Interviewer: The target is a DUF3284 domain-containing protein from Bacillota: MQTTIRLNVNDKDLFEIMERSLLQEVNAQGKKQYKPSDIGKGFSYTKRSGKRQVKVHILNWKKPHLYEARFTSDQDMIEVAYQLDPISDRQVDVTYKEVYRKNGKDKSTFTTRLVEKKAVKQAVRMLKAVEKAIQEDHSS

The starting nanobody, numbered sequentially, is: EVQLVESGGGLVQTGDSLRLSCAASGSIFSSIISAWFRQAPGKQRELVARVLIGGKTAYADFAKVRFTISRDTAKQTVYLQMSSLRPEDTAVYYCAVLTFFGQYWGQGTQVTVSS

Computed backbone of the complex, before any changes:
Amino acid sequence: MQTTIRLNVNDKDLFEIMERSLLQEVNAQGKKQYKPSDIGKGFSYTKRSGKRQVKVHILNWKKPHLYEARFTSDQDMIEVAYQLDPISDRQVDVTYKEVYRKNGKDKSTFTTRLVEKKAVKQAVRMLKAVEKAIQEDHSS
Amino acid sequence: EVQLVESGGGLVQTGDSLRLSCAASGSIFSSIISAWFRQAPGKQRELVARVLIGGKTAYADFAKVRFTISRDTAKQTVYLQMSSLRPEDTAVYYCAVLTFFGQYWGQGTQVTVSS
């Protein structure tokens, strides 16, 4: 399931925030400190989500326009993509895509679509919060 | 998972000052919003102060004059400077951050203000 929203922010600023957040999550997993240059297609790490181990695999990383990753556990798989299409130096179209599947099942179901719909709504709320924070910092 | 660690809490007297610190364990601290919340016994958690990624701040009315939130990006630390402390400031103080991928909380630090 996917959606596209327009934000009144620069694509590079938005992608930088995403990159910083990814590095913070990656660096929280151990004592080694990764740098932005370490992140790219094929990069992977493991994190805990509650009691579960989740493997994260970066499928695409094309600054400042594309982030795509796969999240895999023993029960399910999530693929997420953020595509940033600049409109101007002050506006970007963001396409968020999420695909949720239970392990061993390739089909979209009513339940998987409900999970994806909820995730899309949460992503839109997050993107609007990021837009507001960036705009408030720039207004002075 | 990102873990936040608060420090600087303790027992103080009315009128004292106290500085709380919050750091992320083992990583570069980079957040869209960094905030302090507090929760007194029997009350709901409430915002004290927040700072945005670019440095702009906001405060709850009770904190507006007496408390200062700040960030040291070199040390990757967020501070809450509290002055003119009162018994009603007694609470557990929590650090929270919003990143692109989620919201994270510390375990809290106790601040107790005696009369």

Designer: All structures here, and all verdicts on whether binding rises, falls or holds, are computed rather than measured.

Interviewer: Round one makes p.Ser34Met in CDR1, with p.Ile53Leu and p.Gly54Asp in CDR2. Ser34 has no steady contact, Ile53 grazes the target, and Gly54's backbone hydrogen-bonds to the target's Asp137. What happens?

Designer: The variant is a poorer predicted binder, with no reliable placement, so the starting design remains the parent. Asp54 might repel the like-charged Asp137.

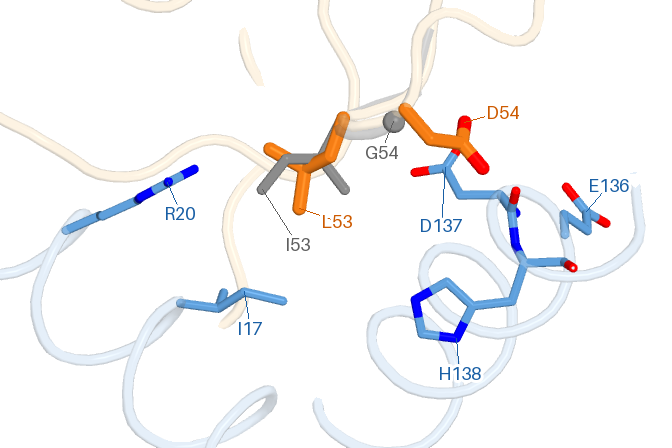
Substitutions p.Ile53Leu and p.Gly54Asp near the target's Arg20 and Asp137, with old side chains gray, new ones orange and target residues blue. These views use one predicted model apiece and draw its polar contacts as dashes; the discussion ignores those that don't recur across predictions.

Interviewer: Next come p.Ser27Thr in CDR1, p.Lys56Ile in CDR2 and p.Thr99Ile in CDR3. Ser27 and Thr99 only brush the target; Lys56 hydrogen-bonds to its Glu136 backbone, Ser139 and Ser140.

Designer: These are predicted to impair binding greatly, and the pose is uncertain. Isoleucine cannot supply lysine's side-chain hydrogen bonds, which may contribute.

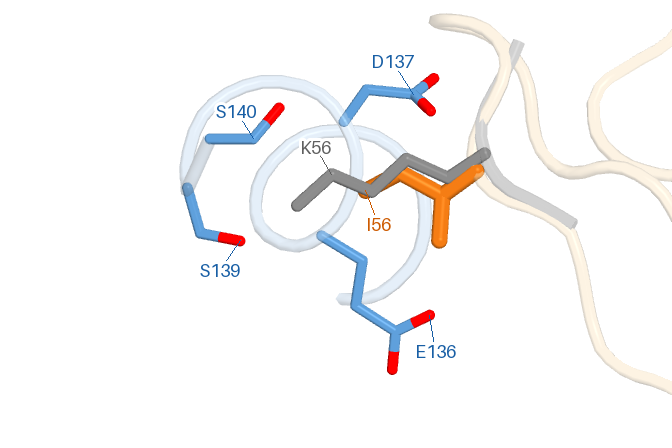
Substitution p.Lys56Ile beside the target's Glu136, Asp137, Ser139 and Ser140.

Interviewer: What about p.Ile32Leu in CDR1, p.Gly54Ser and p.Thr99Asn? Ile32 rests against the target's Ile17 and Val130.

Designer: This is expected to be a stronger binder and becomes the parent. Ser54 keeps the backbone bond to the target's Asp137 and adds a side-chain one, Asn99 meets its Ser21, and Leu32 retains its Ile17. A small hydroxyl plausibly suits that carboxylate, though no substitution is isolated.

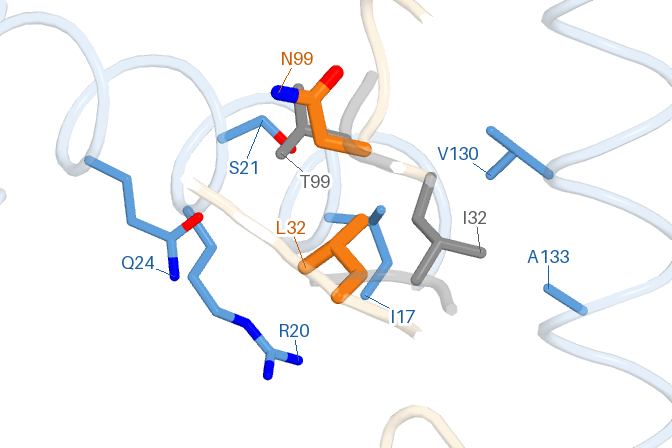
Substitutions p.Ile32Leu and p.Thr99Asn near the target's Ile17, Ser21 and Val130.

Interviewer: And p.Ile28Leu alone, at a CDR1 position without steady target contact?

Designer: Predicted binding is essentially unchanged, and the parent stays. Leucine finds no lasting partner either, probably explaining the indifference.

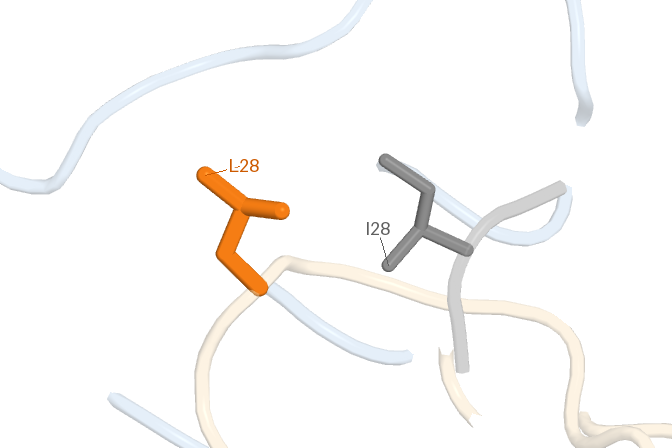
Substitution p.Ile28Leu, with no target residue close enough to draw.

Interviewer: Now p.Ser54Thr joins p.Phe100Trp and p.Phe101Asn in CDR3. Phe100 nestles among the target's Leu14, Ile17, Met18, Tyr82, Leu127 and Val130, and Phe101 against its Met18, Ser21, Leu22 and Tyr67.

Designer: The result is a much poorer predicted binder, and the pose shifts. Thr54 loses the target's Asp137, Trp100 keeps only part of the pocket, and Asn101 hardly reaches anything. Polar asparagine likely suits that greasy surface badly.

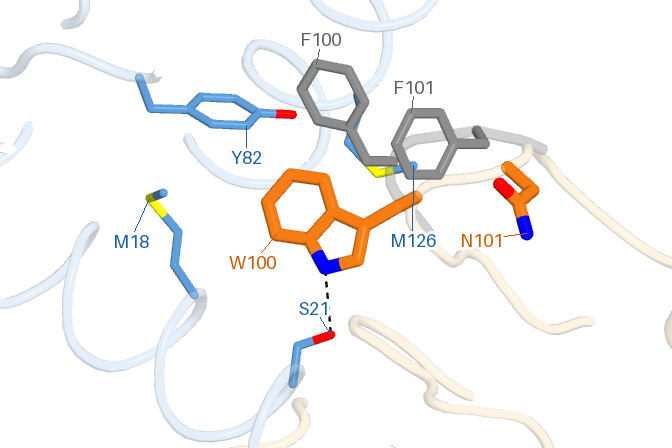
Substitutions p.Phe100Trp and p.Phe101Asn with the target's Met18, Ser21, Tyr82 and Met126.

Interviewer: Take p.Ser30Tyr and p.Ser31Lys in CDR1, plus p.Ser54Trp. Ser30 lies against the target's Gln24, which Ser31 skims.

Designer: Expect a far weaker binder. The nanobody repositions: Tyr30 reaches the target's Leu22 and Tyr67, Lys31's backbone bonds to its Ser21, and Trp54 meets its Ile17. CDR2's hold around the target's Asp137 loosens, which the new contacts apparently cannot offset.

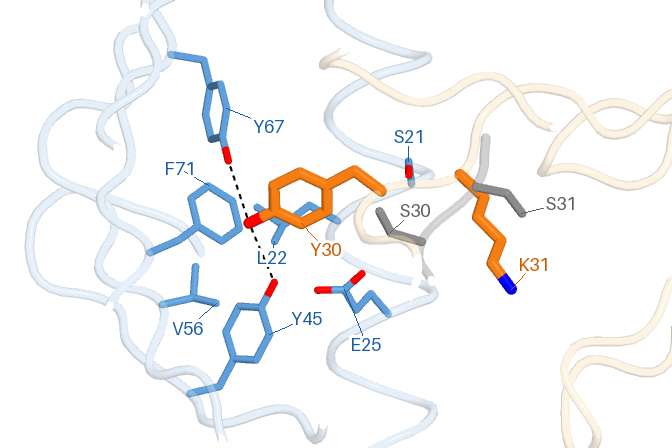
Substitutions p.Ser30Tyr and p.Ser31Lys near the target's Ser21, Leu22, Glu25 and Tyr67.

Interviewer: How about p.Ile28Thr, p.Ser54Lys and p.Asn99Phe, where the parent's Ser54 and Asn99 engage the target's Asp137 and Ser21?

Designer: They are predicted to impair binding severely, leaving no trustworthy arrangement. Lysine could complement Asp137's charge, but it and phenylalanine may be too bulky here.

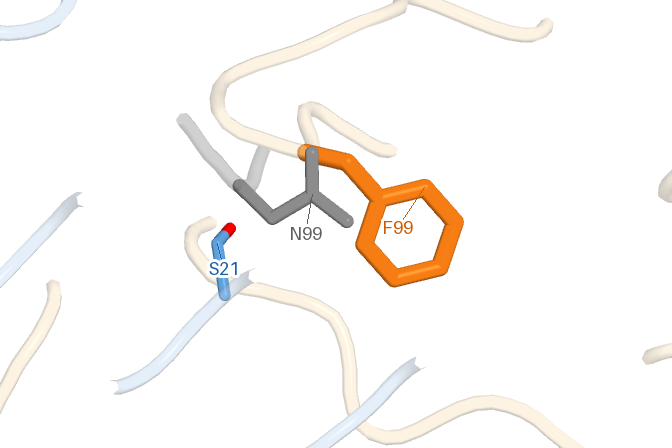
Substitution p.Asn99Phe beside the target's Ser21.

Interviewer: Another round combines p.Ser30Pro, p.Ile53Lys and p.Phe100Trp. Ser30 touches the target's Gln24, Ile53 its Ile17 and Arg20, and Phe100 its hydrophobic pocket.

Designer: That is a poorer predicted binder. Pro30's backbone bonds to Gln24 and Trp100 preserves the pocket contacts, but neighboring Phe101 loses the target's Met18 and Tyr67. Lys53 also brings positive charge near Arg20. Crowding or repulsion could be responsible.

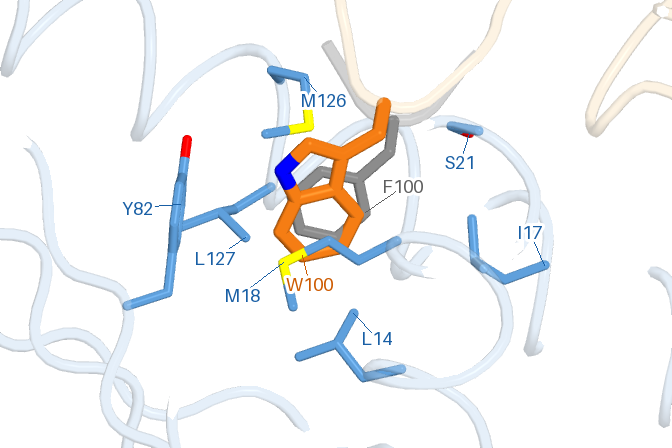
Substitution p.Phe100Trp among the target's Leu14, Ile17, Met18, Tyr82 and Leu127.

Interviewer: Suppose p.Ile28Phe accompanies p.Phe100Leu and p.Phe101Ile, replacing both rings that flank the target's Met18?

Designer: A much weaker binder is expected, with no dependable pose. Smaller aliphatic side chains may not cover this surface as the rings do.

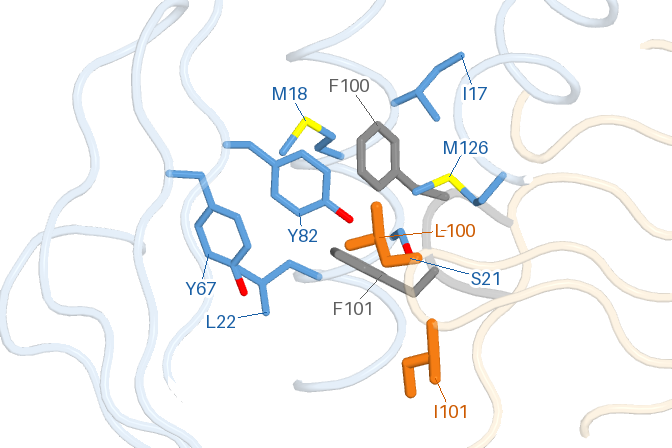
Substitutions p.Phe100Leu and p.Phe101Ile near the target's Met18, Leu22, Tyr67 and Tyr82.

Interviewer: Then p.Arg50His in CDR2, with p.Leu98Ile and p.Phe101Leu in CDR3? Arg50 forms a salt bridge with the target's Glu136, and Leu98 touches its Ala129.

Designer: The set is predicted to impair binding sharply, and placement is unresolved. Histidine is shorter and mostly neutral, so the bridge probably goes along with Phe101's ring.

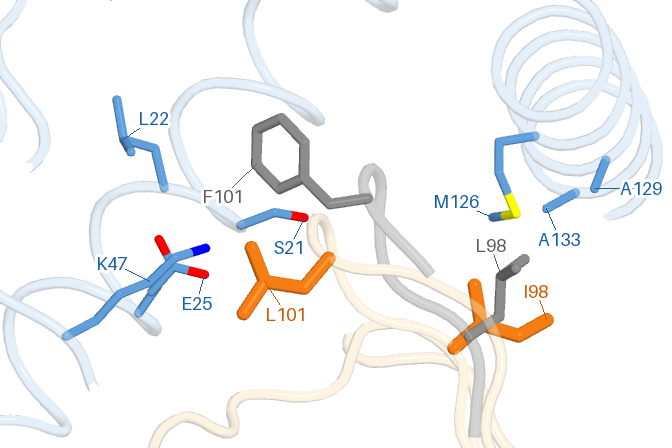
Substitutions p.Phe101Leu and p.Leu98Ile near the target's Leu22, Met126 and Ala129.

Interviewer: What does p.Leu52Tyr do alone? This CDR2 leucine lies against the target's Glu136 and Asp137.

Designer: It is predicted to improve binding greatly, giving a new parent. Tyr52 keeps that packing and hydrogen-bonds to Glu136, while Lys56 regains a bond to the target's Ser139. Tyrosine seems to suit this acidic helix end by offering both a broad ring and a hydroxyl.

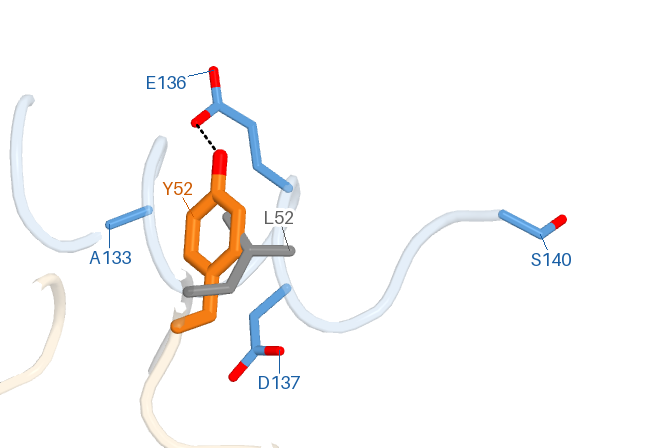
Substitution p.Leu52Tyr beside the target's Ala133, Glu136 and Asp137.

Interviewer: Next are p.Phe29Ser and p.Ser31Phe in CDR1, and p.Ala58Asn in CDR2. Phe29 grazes the target's Arg20, Ser31 hydrogen-bonds to its Gln24, and Ala58 has no steady partner.

Designer: This better predicted binder takes over as parent. Ser29's backbone and Ser30 now hydrogen-bond to Arg20, Phe31 leans on Gln24, and Asn58 stays unengaged. Moving the ring may let CDR1 settle against the helix.

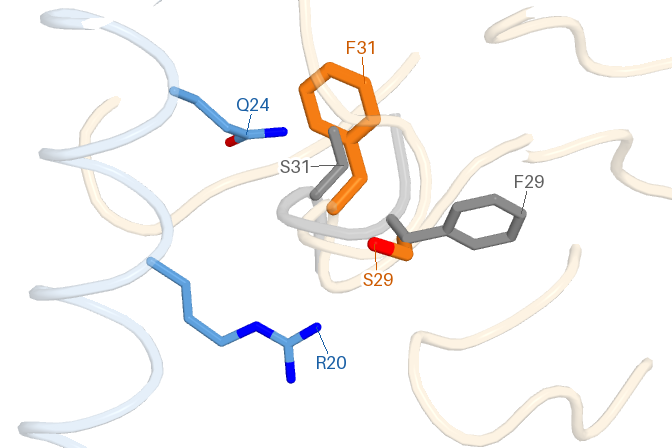
Substitutions p.Ser31Phe and p.Phe29Ser near the target's Arg20 and Gln24.

Interviewer: What of p.Ser30Asn, p.Leu32Ile and p.Lys56Ile? Ser30 bonds to the target's Arg20, Leu32 contacts its Ile17, Val130 and Ala133, and Lys56 bonds to its Glu136 and Ser139.

Designer: They give a far poorer predicted binder that cannot be placed reliably. Ile32 was tolerated at the start, so disrupted hydrogen bonding seems likelier to blame.

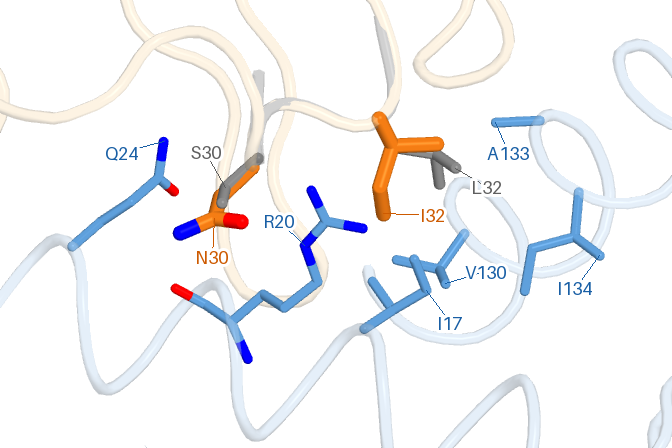
Substitutions p.Leu32Ile and p.Ser30Asn near the target's Ile17, Arg20, Gln24 and Val130.

Interviewer: Consider p.Ser27Tyr, p.Ser54Ala and p.Leu98Val. Ser27's backbone now bonds to the target's Gln24, Ser54 holds its Asp137, and Leu98 is only marginally in contact.

Designer: The variant is expected to be a much weaker binder, with an unsettled pose. Alanine lacks serine's hydroxyl, but so did the original glycine, so contacts don't fully explain this.

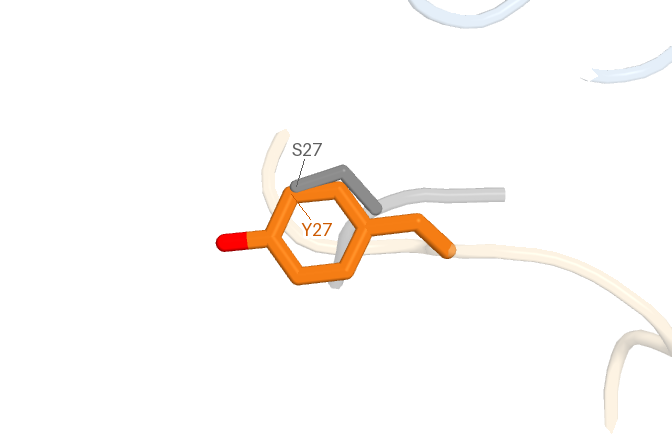
Substitution p.Ser27Tyr, with no target residue within drawing range.

Interviewer: And p.Phe31Ser, p.Arg50Ile and p.Asn99Thr? Phe31 and Asn99 both engage the target's Gln24, while Arg50 now only brushes its Glu136.

Designer: Together they are predicted to impair binding. Ser31 bonds to Gln24, but Thr99 makes only glancing contact and Ile50 none that lasts. Ser29 and Ser30 lose their bonds to the target's Arg20, suggesting that Phe31 may help position CDR1.

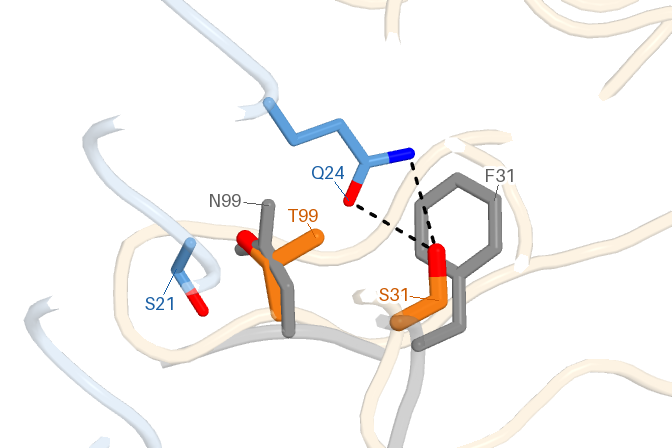
Substitutions p.Asn99Thr and p.Phe31Ser near the target's Ser21 and Gln24.

Interviewer: Now p.Leu32His, p.Tyr52Glu and p.Phe100Gly. Leu32 and Phe100 share the target's Ile17, and Tyr52 bonds to its Glu136.

Designer: Expect a drastically weaker binder, without a credible pose. Glycine would empty the pocket, histidine adds polarity to a hydrophobic patch, and glutamate would face acidic residues.

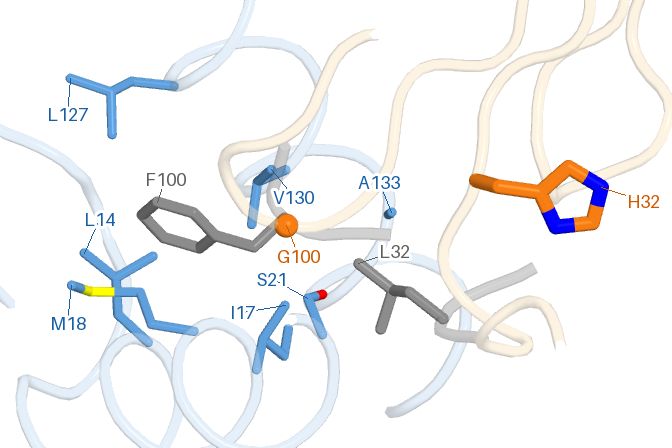
Substitutions p.Phe100Gly and p.Leu32His near the target's Ile17, Met18, Leu127 and Val130.

Interviewer: What about p.Ser27His, p.Leu98Ala and p.Phe101Leu? Ser27 bonds to the target's Gln24, Leu98 skims its Met126, and Phe101 covers its Leu22 and Tyr67.

Designer: This is a much poorer predicted binder, again of uncertain placement. Every replacement of Phe101 accompanies a large predicted loss, hinting that its ring matters, though none comes alone.

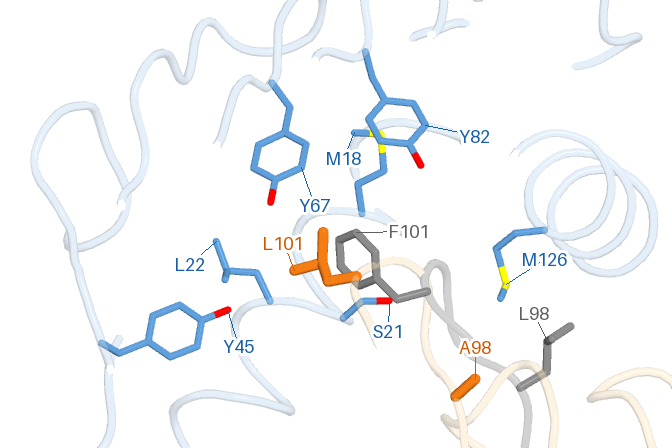
Substitutions p.Phe101Leu and p.Leu98Ala near the target's Leu22, Tyr67 and Met126.

Interviewer: Which design comes out best?

Designer: The standing parent, carrying p.Phe29Ser, p.Ser31Phe, p.Ile32Leu, p.Leu52Tyr, p.Gly54Ser, p.Ala58Asn and p.Thr99Asn. It has a confidently modelled interface and is expected to be a far stronger binder than the start: EVQLVESGGGLVQTGDSLRLSCAASGSISSFLISAWFRQAPGKQRELVARVYISGKTNYADFAKVRFTISRDTAKQTVYLQMSSLRPEDTAVYYCAVLNFFGQYWGQGTQVTVSS

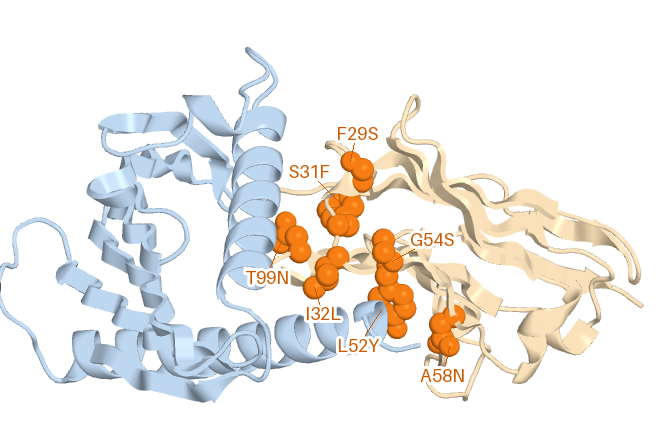
The final complex, with the target pale blue, the binder pale orange and changed side chains as orange spheres.

Interviewer: So what does this target want?

Designer: The predictions favor binder Phe100 and Phe101 on the hydrophobic surface around the target's Met18, with aliphatic Leu32 alongside. At the target's Glu136 and Asp137, they favor hydrogen-bond donors: Tyr52, small Ser54 and long Lys56. Along its Arg20, Ser21 and Gln24, they favor serines at binder positions 29 and 30, Phe31 and Asn99.

They disfavor losing either CDR3 phenylalanine, bulk at position 54, acids facing the acidic patch, and positive charge beside the target's Arg20. Only Tyr52's predicted benefit is isolated; the other preferences are inferred from combined substitutions.